# Minibinder variants against an Lrp/AsnC ligand binding domain

The target was an Lrp/AsnC ligand binding domain-containing protein. Its site combined a largely nonpolar stretch of β-sheet with neighbouring loops and a helical segment near the C-terminus.

Target sequence: MITAIVLLTVEPGRVRTLAEELLTIDGVTECYSVAGPYDLVAMVRVREHEELSDLVTERIASHAGITATETLIAFRAYAKRDLGLVWDIGVD

Starting minibinder, 89 residues: SSAILLFRVQGNTFFLFMDDEILIVGVVYPNGEAGAVEVDPEEASREEKERFRAHLDNLARMVDEDPRVSPRIRRLAREMIRRMKRRLQ

Predicted structure:
Amino acid sequence: MITAIVLLTVEPGRVRTLAEELLTIDGVTECYSVAGPYDLVAMVRVREHEELSDLVTERIASHAGITATETLIAFRAYAKRDLGLVWDIGVD
Amino acid sequence: SSAILLFRVQGNTFFLFMDDEILIVGVVYPNGEAGAVEVDPEEASREEKERFRAHLDNLARMVDEDPRVSPRIRRLAREMIRRMKRRLQ
Repeated sequence: MITAIVLLTVEPGRVRTLAEELLTIDGVTECYSVAGPYDLVAMVRVREHEELSDLVTERIASHAGITATETLIAFRAYAKRDLGLVWDIGVD
Repeated sequence: SSAILLFRVQGNTFFLFMDDEILIVGVVYPNGEAGAVEVDPEEASREEKERFRAHLDNLARMVDEDPRVSPRIRRLAREMIRRMKRRLQ
């Protein structure tokens, strides 16, 4: 199971409608309206890496009204890998 | 039974998420690079939990050091971090 977090910037006035549309997509488990530099957060859970790529590019990013996307793929916490994905605050 | 918080601290955007199964901390840097780490507290090794806790400790320090973080966000972030740490015990 792969967990991904899709951060979305959307056109004003489209937030609620787009959130509802995204929740109809298989693999999108939750969608949150947020404040700050993004407007929506979609939680995505799929079995295969290829499903994630297809879902994000073909099903999510293709919606009219999305002006930007950023996808965070969640990894297991390992000593070496953590340094490559989340910066090592306070060590260097 | 999900909790989510998205906020800025020291120029970075942080994402905190927890539900009954997993904990996630994610970051988007000013240059646009991004990453996230997840842990399942019931299945993770002691070392995995310690690594995740270290990320939370660093984030807590960043929140304490940044005067631009509002009192409300500071309180919410501290509470979320505390809840996550409790799950890692």

All structures and binding outcomes here were predicted by computation, and none came from an assay.

## Candidate 1: A36W + R51M

The starting design served as the current lead, although it had no reliable pose from which to read contacts. Binder Ala36 on strand 4 became tryptophan, and Arg51 on helix 1 became methionine. Given these swaps, the variant was expected to fall short of the lead in binding. Its pose remained uncertain, and neither swap could be blamed alone.

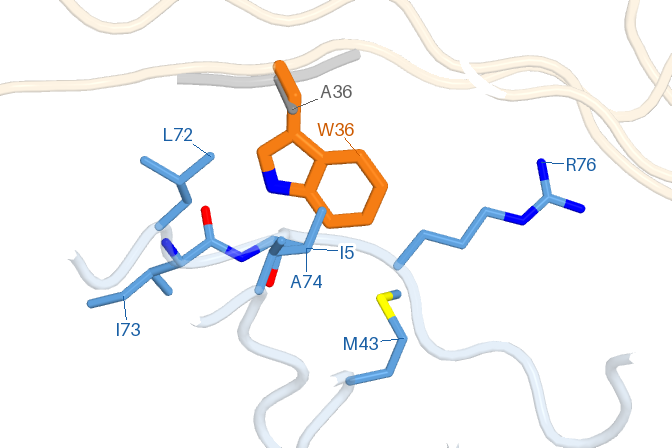
A36W near target Ile5, Leu72 and Ala74, with the old binder laid onto the new pose, the old side chain gray, the new one orange and target residues blue. The close-ups each come from a single predicted structure, whose polar contacts are dashed; the discussion ignores those that don't recur across predictions.

## Candidate 2: A36T

Binder Ala36, its contacts unknown, became the β-branched, polar threonine. Following A36T, the modelled complex showed impaired binding. Threonine generally suits strands, and no dependable pose emerged to explain the decline.

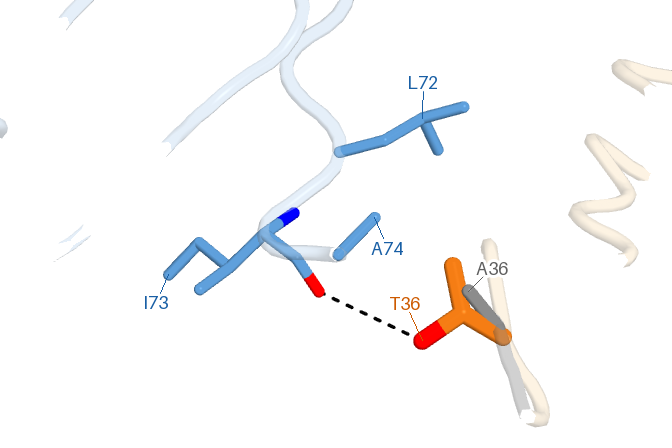
A36T near target Leu72, Ile73 and Ala74, with the old binder laid onto the new pose.

## Candidate 3: A36Y + E38I

Binder Ala36 and Glu38, both on strand 4 without assignable contacts, became tyrosine and isoleucine. The pair weakened predicted binding, and placement stayed unresolved. Every candidate enlarging Ala36 had lost ground, suggesting limited room, though only threonine was tested alone.

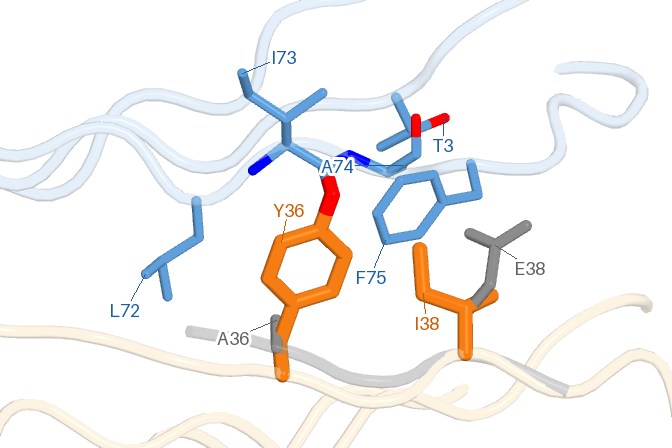
A36Y + E38I near target Thr3, Ala74 and Phe75, with the old binder overlaid on the new pose.

## Candidate 4: E48S

Binder Glu48 on helix 1, with no established partner, became a small, neutral serine. The variant was expected to roughly equal the current lead in binding and was not kept. Ser48 rested against target Ala77, without evident benefit.

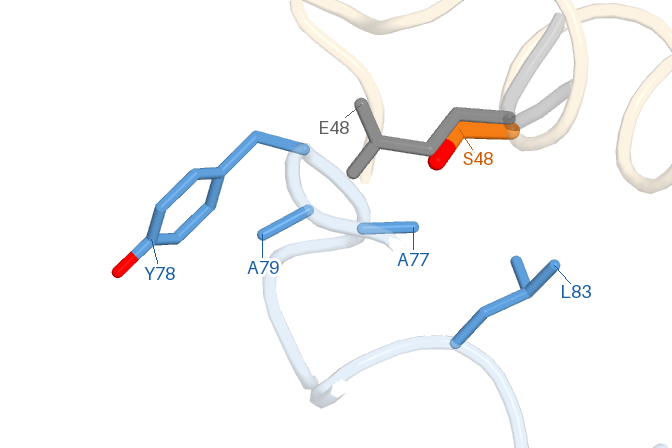
E48S near target Ala77 and Tyr78, with the old binder overlaid on the new pose.

## Candidate 5: I24H

Histidine replaced binder Ile24 on strand 3, whose contacts were also undefined. Following the swap, the complex showed poorer computed binding. No trustworthy pose appeared, so a preference for nonpolar character here was only a guess.

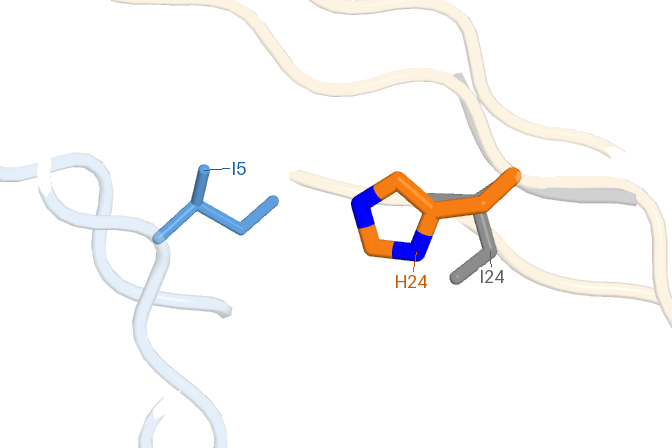
I24H near target Ile5, with the old binder superimposed on the new pose.

## Candidate 6: F17Y + R51V

Binder Phe17 on strand 2 became tyrosine, and Arg51 on helix 1 became valine; neither had assignable contacts beforehand. F17Y + R51V improved predicted binding, and this candidate became the current lead.

In the now well-defined pose, Tyr17 hydrogen-bonded to target Glu30 and lay against target Tyr32 and Met43. Val51 nestled against target Ala77, Tyr78 and Ala79. A hydroxyl for the carboxylate and a compact nonpolar group for the loop both plausibly helped, but their contributions could not be separated.

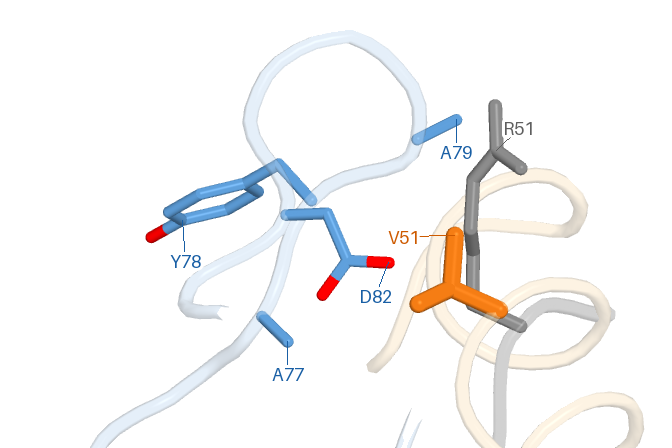
R51V beside target Ala77, Tyr78, Ala79 and Asp82.

## Candidate 7: V27F

Binder Val27 on strand 3, which touched target Val86, became phenylalanine. Given V27F, the variant was expected to bind about as well as the lead, which stayed. The ring also reached target Ile89, but losses elsewhere, including binder Tyr17 against target Tyr32, may have offset that gain.

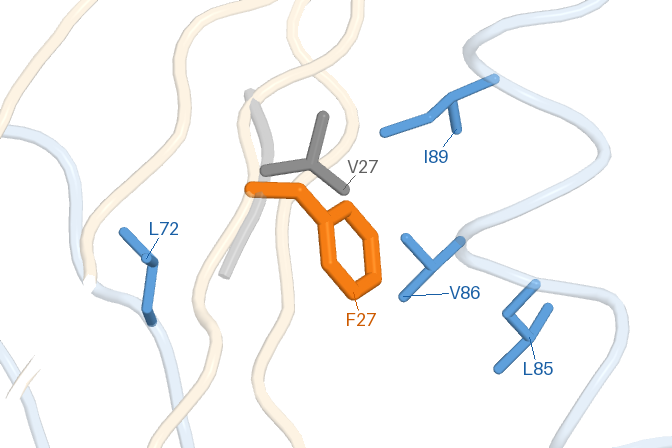
V27F with target Leu72, Leu85, Val86 and Ile89.

## Candidate 8: L6Y

Binder Leu6 on strand 1, lying against target Leu7, Pro37 and Tyr38, became tyrosine. Following L6Y, the modelled complex showed impaired binding. The binder could no longer be placed reliably, perhaps because a bulky, hydroxyl-tipped ring fitted this nonpolar patch poorly.

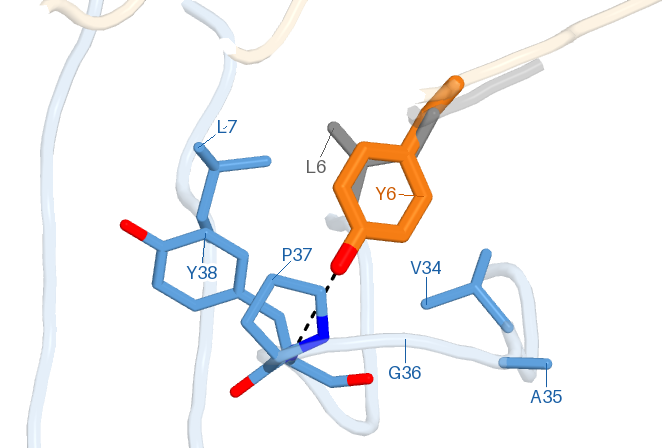
L6Y beside target Leu7, Pro37 and Tyr38.

## Candidate 9: Y29M

Methionine replaced binder Tyr29 on strand 3, which had touched target Ile89 and Gly90 and hydrogen-bonded to the latter's backbone. Y29M improved predicted binding and was carried forward.

Met29 made no persistent target contact in this model. Binder Asn58 gained contact with target Val91, while binder Leu6 and Val37 lost target Pro37 and Ala77, respectively. Removing the ring may have let the target's tail settle differently, but the contacts did not clearly explain the gain.

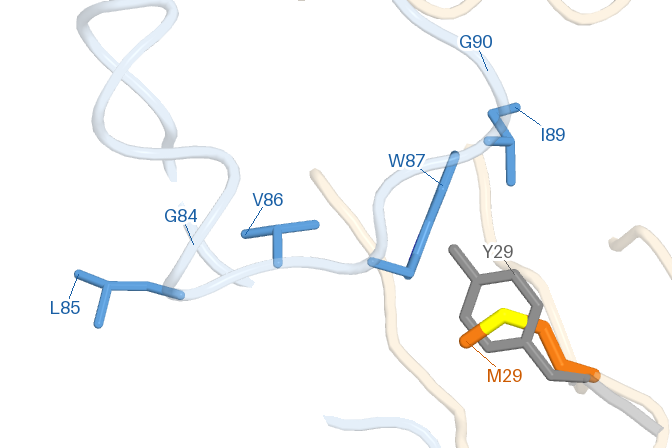
Y29M with target Val86, Trp87, Ile89 and Gly90.

## Candidate 10: I24W

Binder Ile24, now seen against target Ile5, became tryptophan. The variant was expected to fall far short of the current lead in binding, and its pose became uncertain. Together with the histidine result, this suggested that the position suited a compact aliphatic side chain better than a ring.

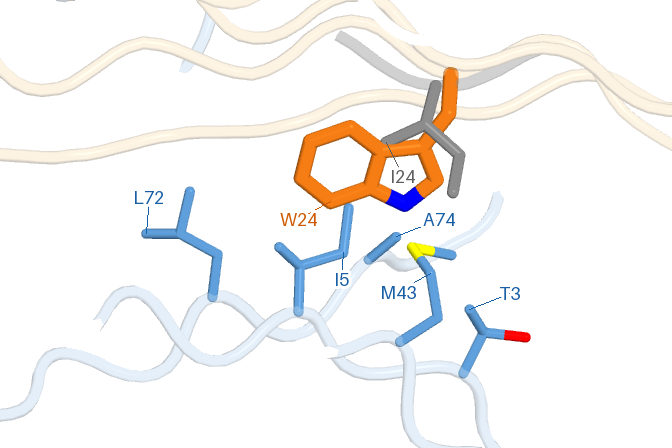
I24W among target Thr3, Ile5, Met43, Leu72 and Ala74.

## Candidate 11: V25P

Binder Val25 on strand 3, in contact with target Trp87, became proline. Following V25P, the modelled complex showed severely impaired binding. Pro25 kept that contact, but among other shifts, neighbouring Ile24 lost target Ile5 and binder Glu38 lost target Ala74. Proline lacks an amide hydrogen and constrains the backbone, so it probably distorted the strand.

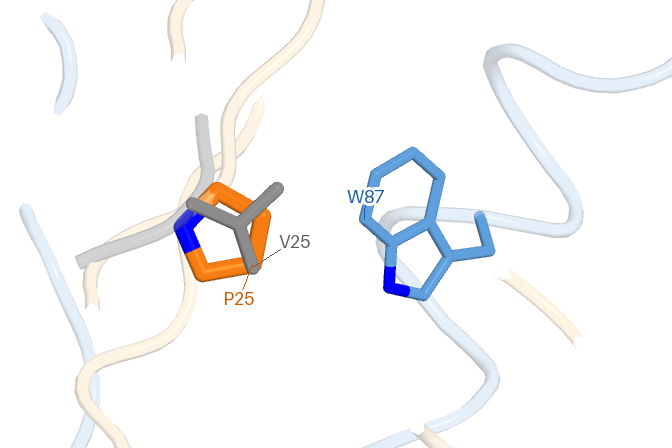
V25P beside target Trp87.

## Candidate 12: L6N

Binder Leu6, which in this lead touched target Leu7, Val34 and Tyr38, became asparagine. L6N greatly weakened predicted binding and left no credible pose. Asparagine is close to leucine in size but polar. Read alongside tyrosine, it implied that this patch needed both nonpolar character and moderate bulk.

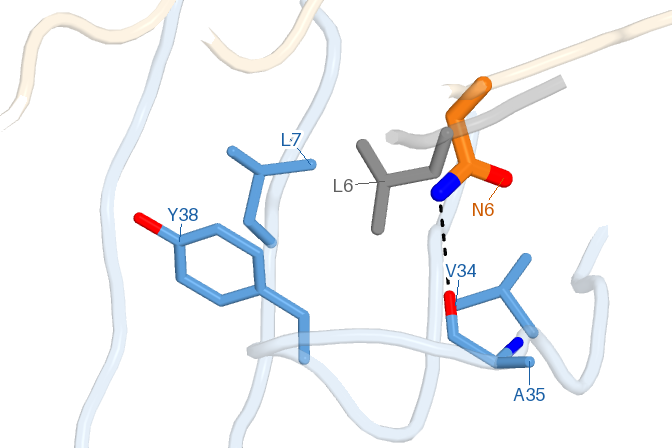
L6N with target Leu7, Val34, Ala35 and Tyr38.

## Candidate 13: M62E

Binder Met62 on helix 1, which had no consistent target partner, became glutamate. Given M62E, the variant was expected to bind less well than the lead. Glu62 found no partner either, and contacts gained elsewhere did not explain the decline. A charge near the target's nonpolar tail, or poorer packing within the binder, might have been responsible.

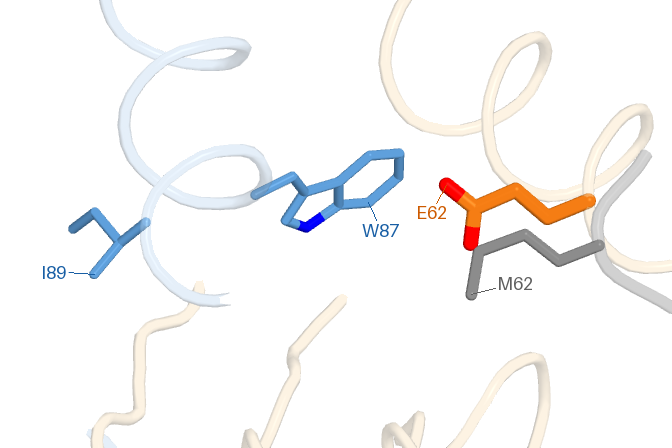
M62E near target Trp87 and Ile89.

## Candidate 14: H55M

Binder His55 on helix 1, which lay against target Leu83 and Trp87, became methionine. Following H55M, the complex showed greatly improved predicted binding, making this candidate the current lead.

Met55 touched only target Leu83. Binder Ala36 gained a backbone hydrogen bond with target Ile73, although some packing elsewhere lapsed. Replacing a polar ring with a nonpolar chain probably suited these hydrophobic surroundings, and may have let the binder and target strands pair more closely.

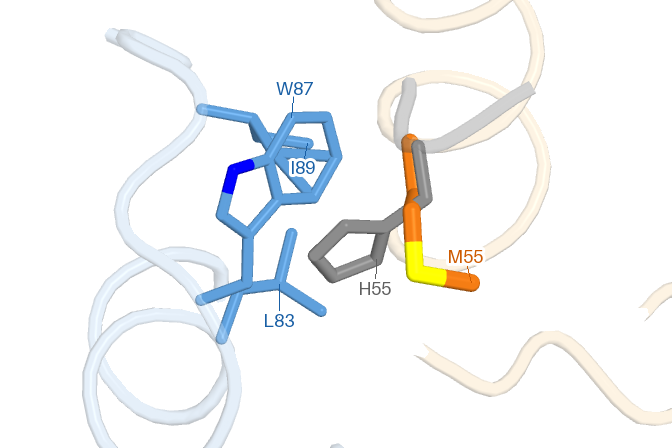
H55M with target Leu83, Trp87 and Ile89.

## Candidate 15: E48R

Arginine replaced binder Glu48, which now formed a salt bridge with target Arg76 and touched target Tyr78. E48R sharply weakened computed binding. Arg48 kept the tyrosine contact, but the salt bridge disappeared, as did the bond from binder Ala36 to target Ile73. Charge repulsion was a likely cause, since neutral serine had been tolerated, albeit in the starting design.

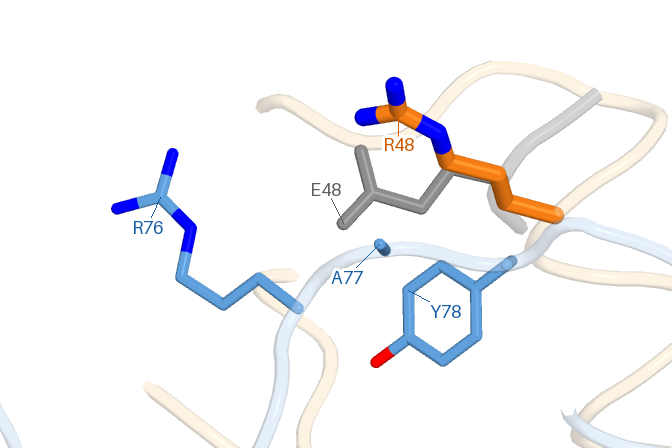
E48R beside target Arg76, Ala77 and Tyr78.

## Candidate 16: V51E

Binder Val51, seated among target Ala77, Ala79, Lys80 and Leu83, became glutamate. Given V51E, the variant was expected to trail the current lead in binding by a wide margin. Glu51 retained only target Leu83 and formed no salt bridge with the lysine. The backbone bond to target Ile73 was lost, though binder Glu38 gained one to target Ala77. This mostly nonpolar niche probably accommodated a carboxylate poorly.

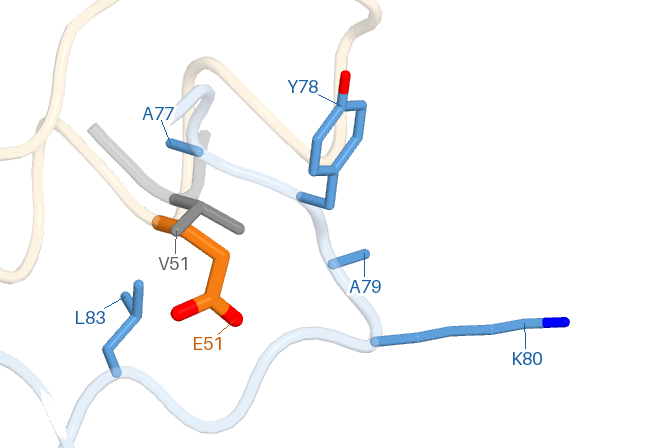
V51E among target Ala77, Ala79, Lys80 and Leu83.

## Candidate 17: A34P

Binder Ala34 on strand 4, touching target Glu70 and Leu72, became proline. The modelled complex showed essentially unchanged binding, and the swap was not adopted. Pro34 kept both contacts, while binder Asn58 lost its hydrogen bond to target Ile89. Unlike position 25, this position apparently tolerated a constrained backbone.

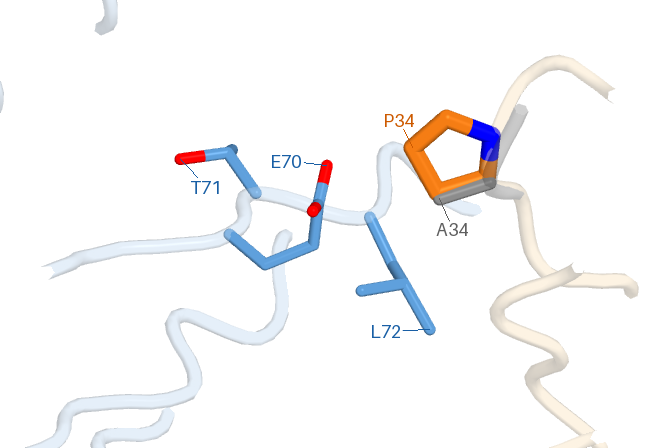
A34P beside target Glu70, Thr71 and Leu72.

## Candidate 18: M55V

Binder Met55, resting on target Leu83, became valine. M55V had no appreciable effect on predicted binding, so methionine stayed. Val55 touched target Leu83 and Trp87, while binder Phe14 lost the latter. Nonpolar character seemed to matter more here than exact shape.

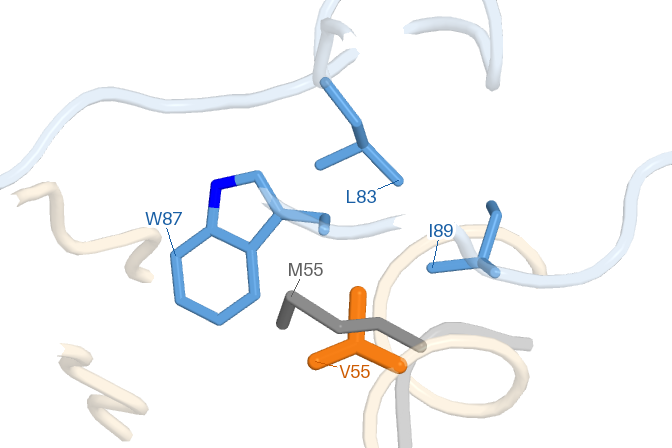
M55V with target Leu83, Trp87 and Ile89.

## The final design: F17Y + Y29M + R51V + H55M

Candidate 14 was the best overall, with a confidently modelled interface and far better predicted binding than the start.

Final sequence: SSAILLFRVQGNTFFLYMDDEILIVGVVMPNGEAGAVEVDPEEASREEKEVFRAMLDNLARMVDEDPRVSPRIRRLAREMIRRMKRRLQ

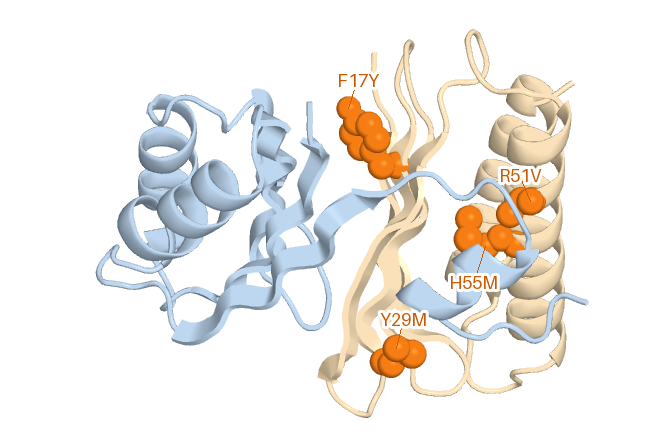
The whole final complex, with the target pale blue, the binder pale orange and side chains that differ from the start as orange spheres.

## What this target wants from a binder

The predictions favored strand pairing flanked by nonpolar packing. Binder Ala36 made backbone hydrogen bonds with target Ile73 and Phe75, and binder Glu38 also bonded to the latter's backbone. Medium-sized aliphatic side chains were preferred at binder positions 6 and 24, facing target Tyr38 and Ile5. Binder Phe15 covered target Ile5, Val41 and Met43, but was never varied.

Around target Leu83, the models favored valine at binder position 51 and methionine or valine at 55. Methionine also outperformed tyrosine at 29 and glutamate at 62, and both these methionines touched target Trp87 in the final model. The polar pairings included binder Glu48 with target Arg76 and binder Tyr17 with target Glu30, though the tyrosine's benefit was never isolated.

The predictions argued against enlarging binder Ala36, rings at 6 or 24, a polar side chain at 6, proline at 25, positive charge at 48, and negative charge at 51 or 62.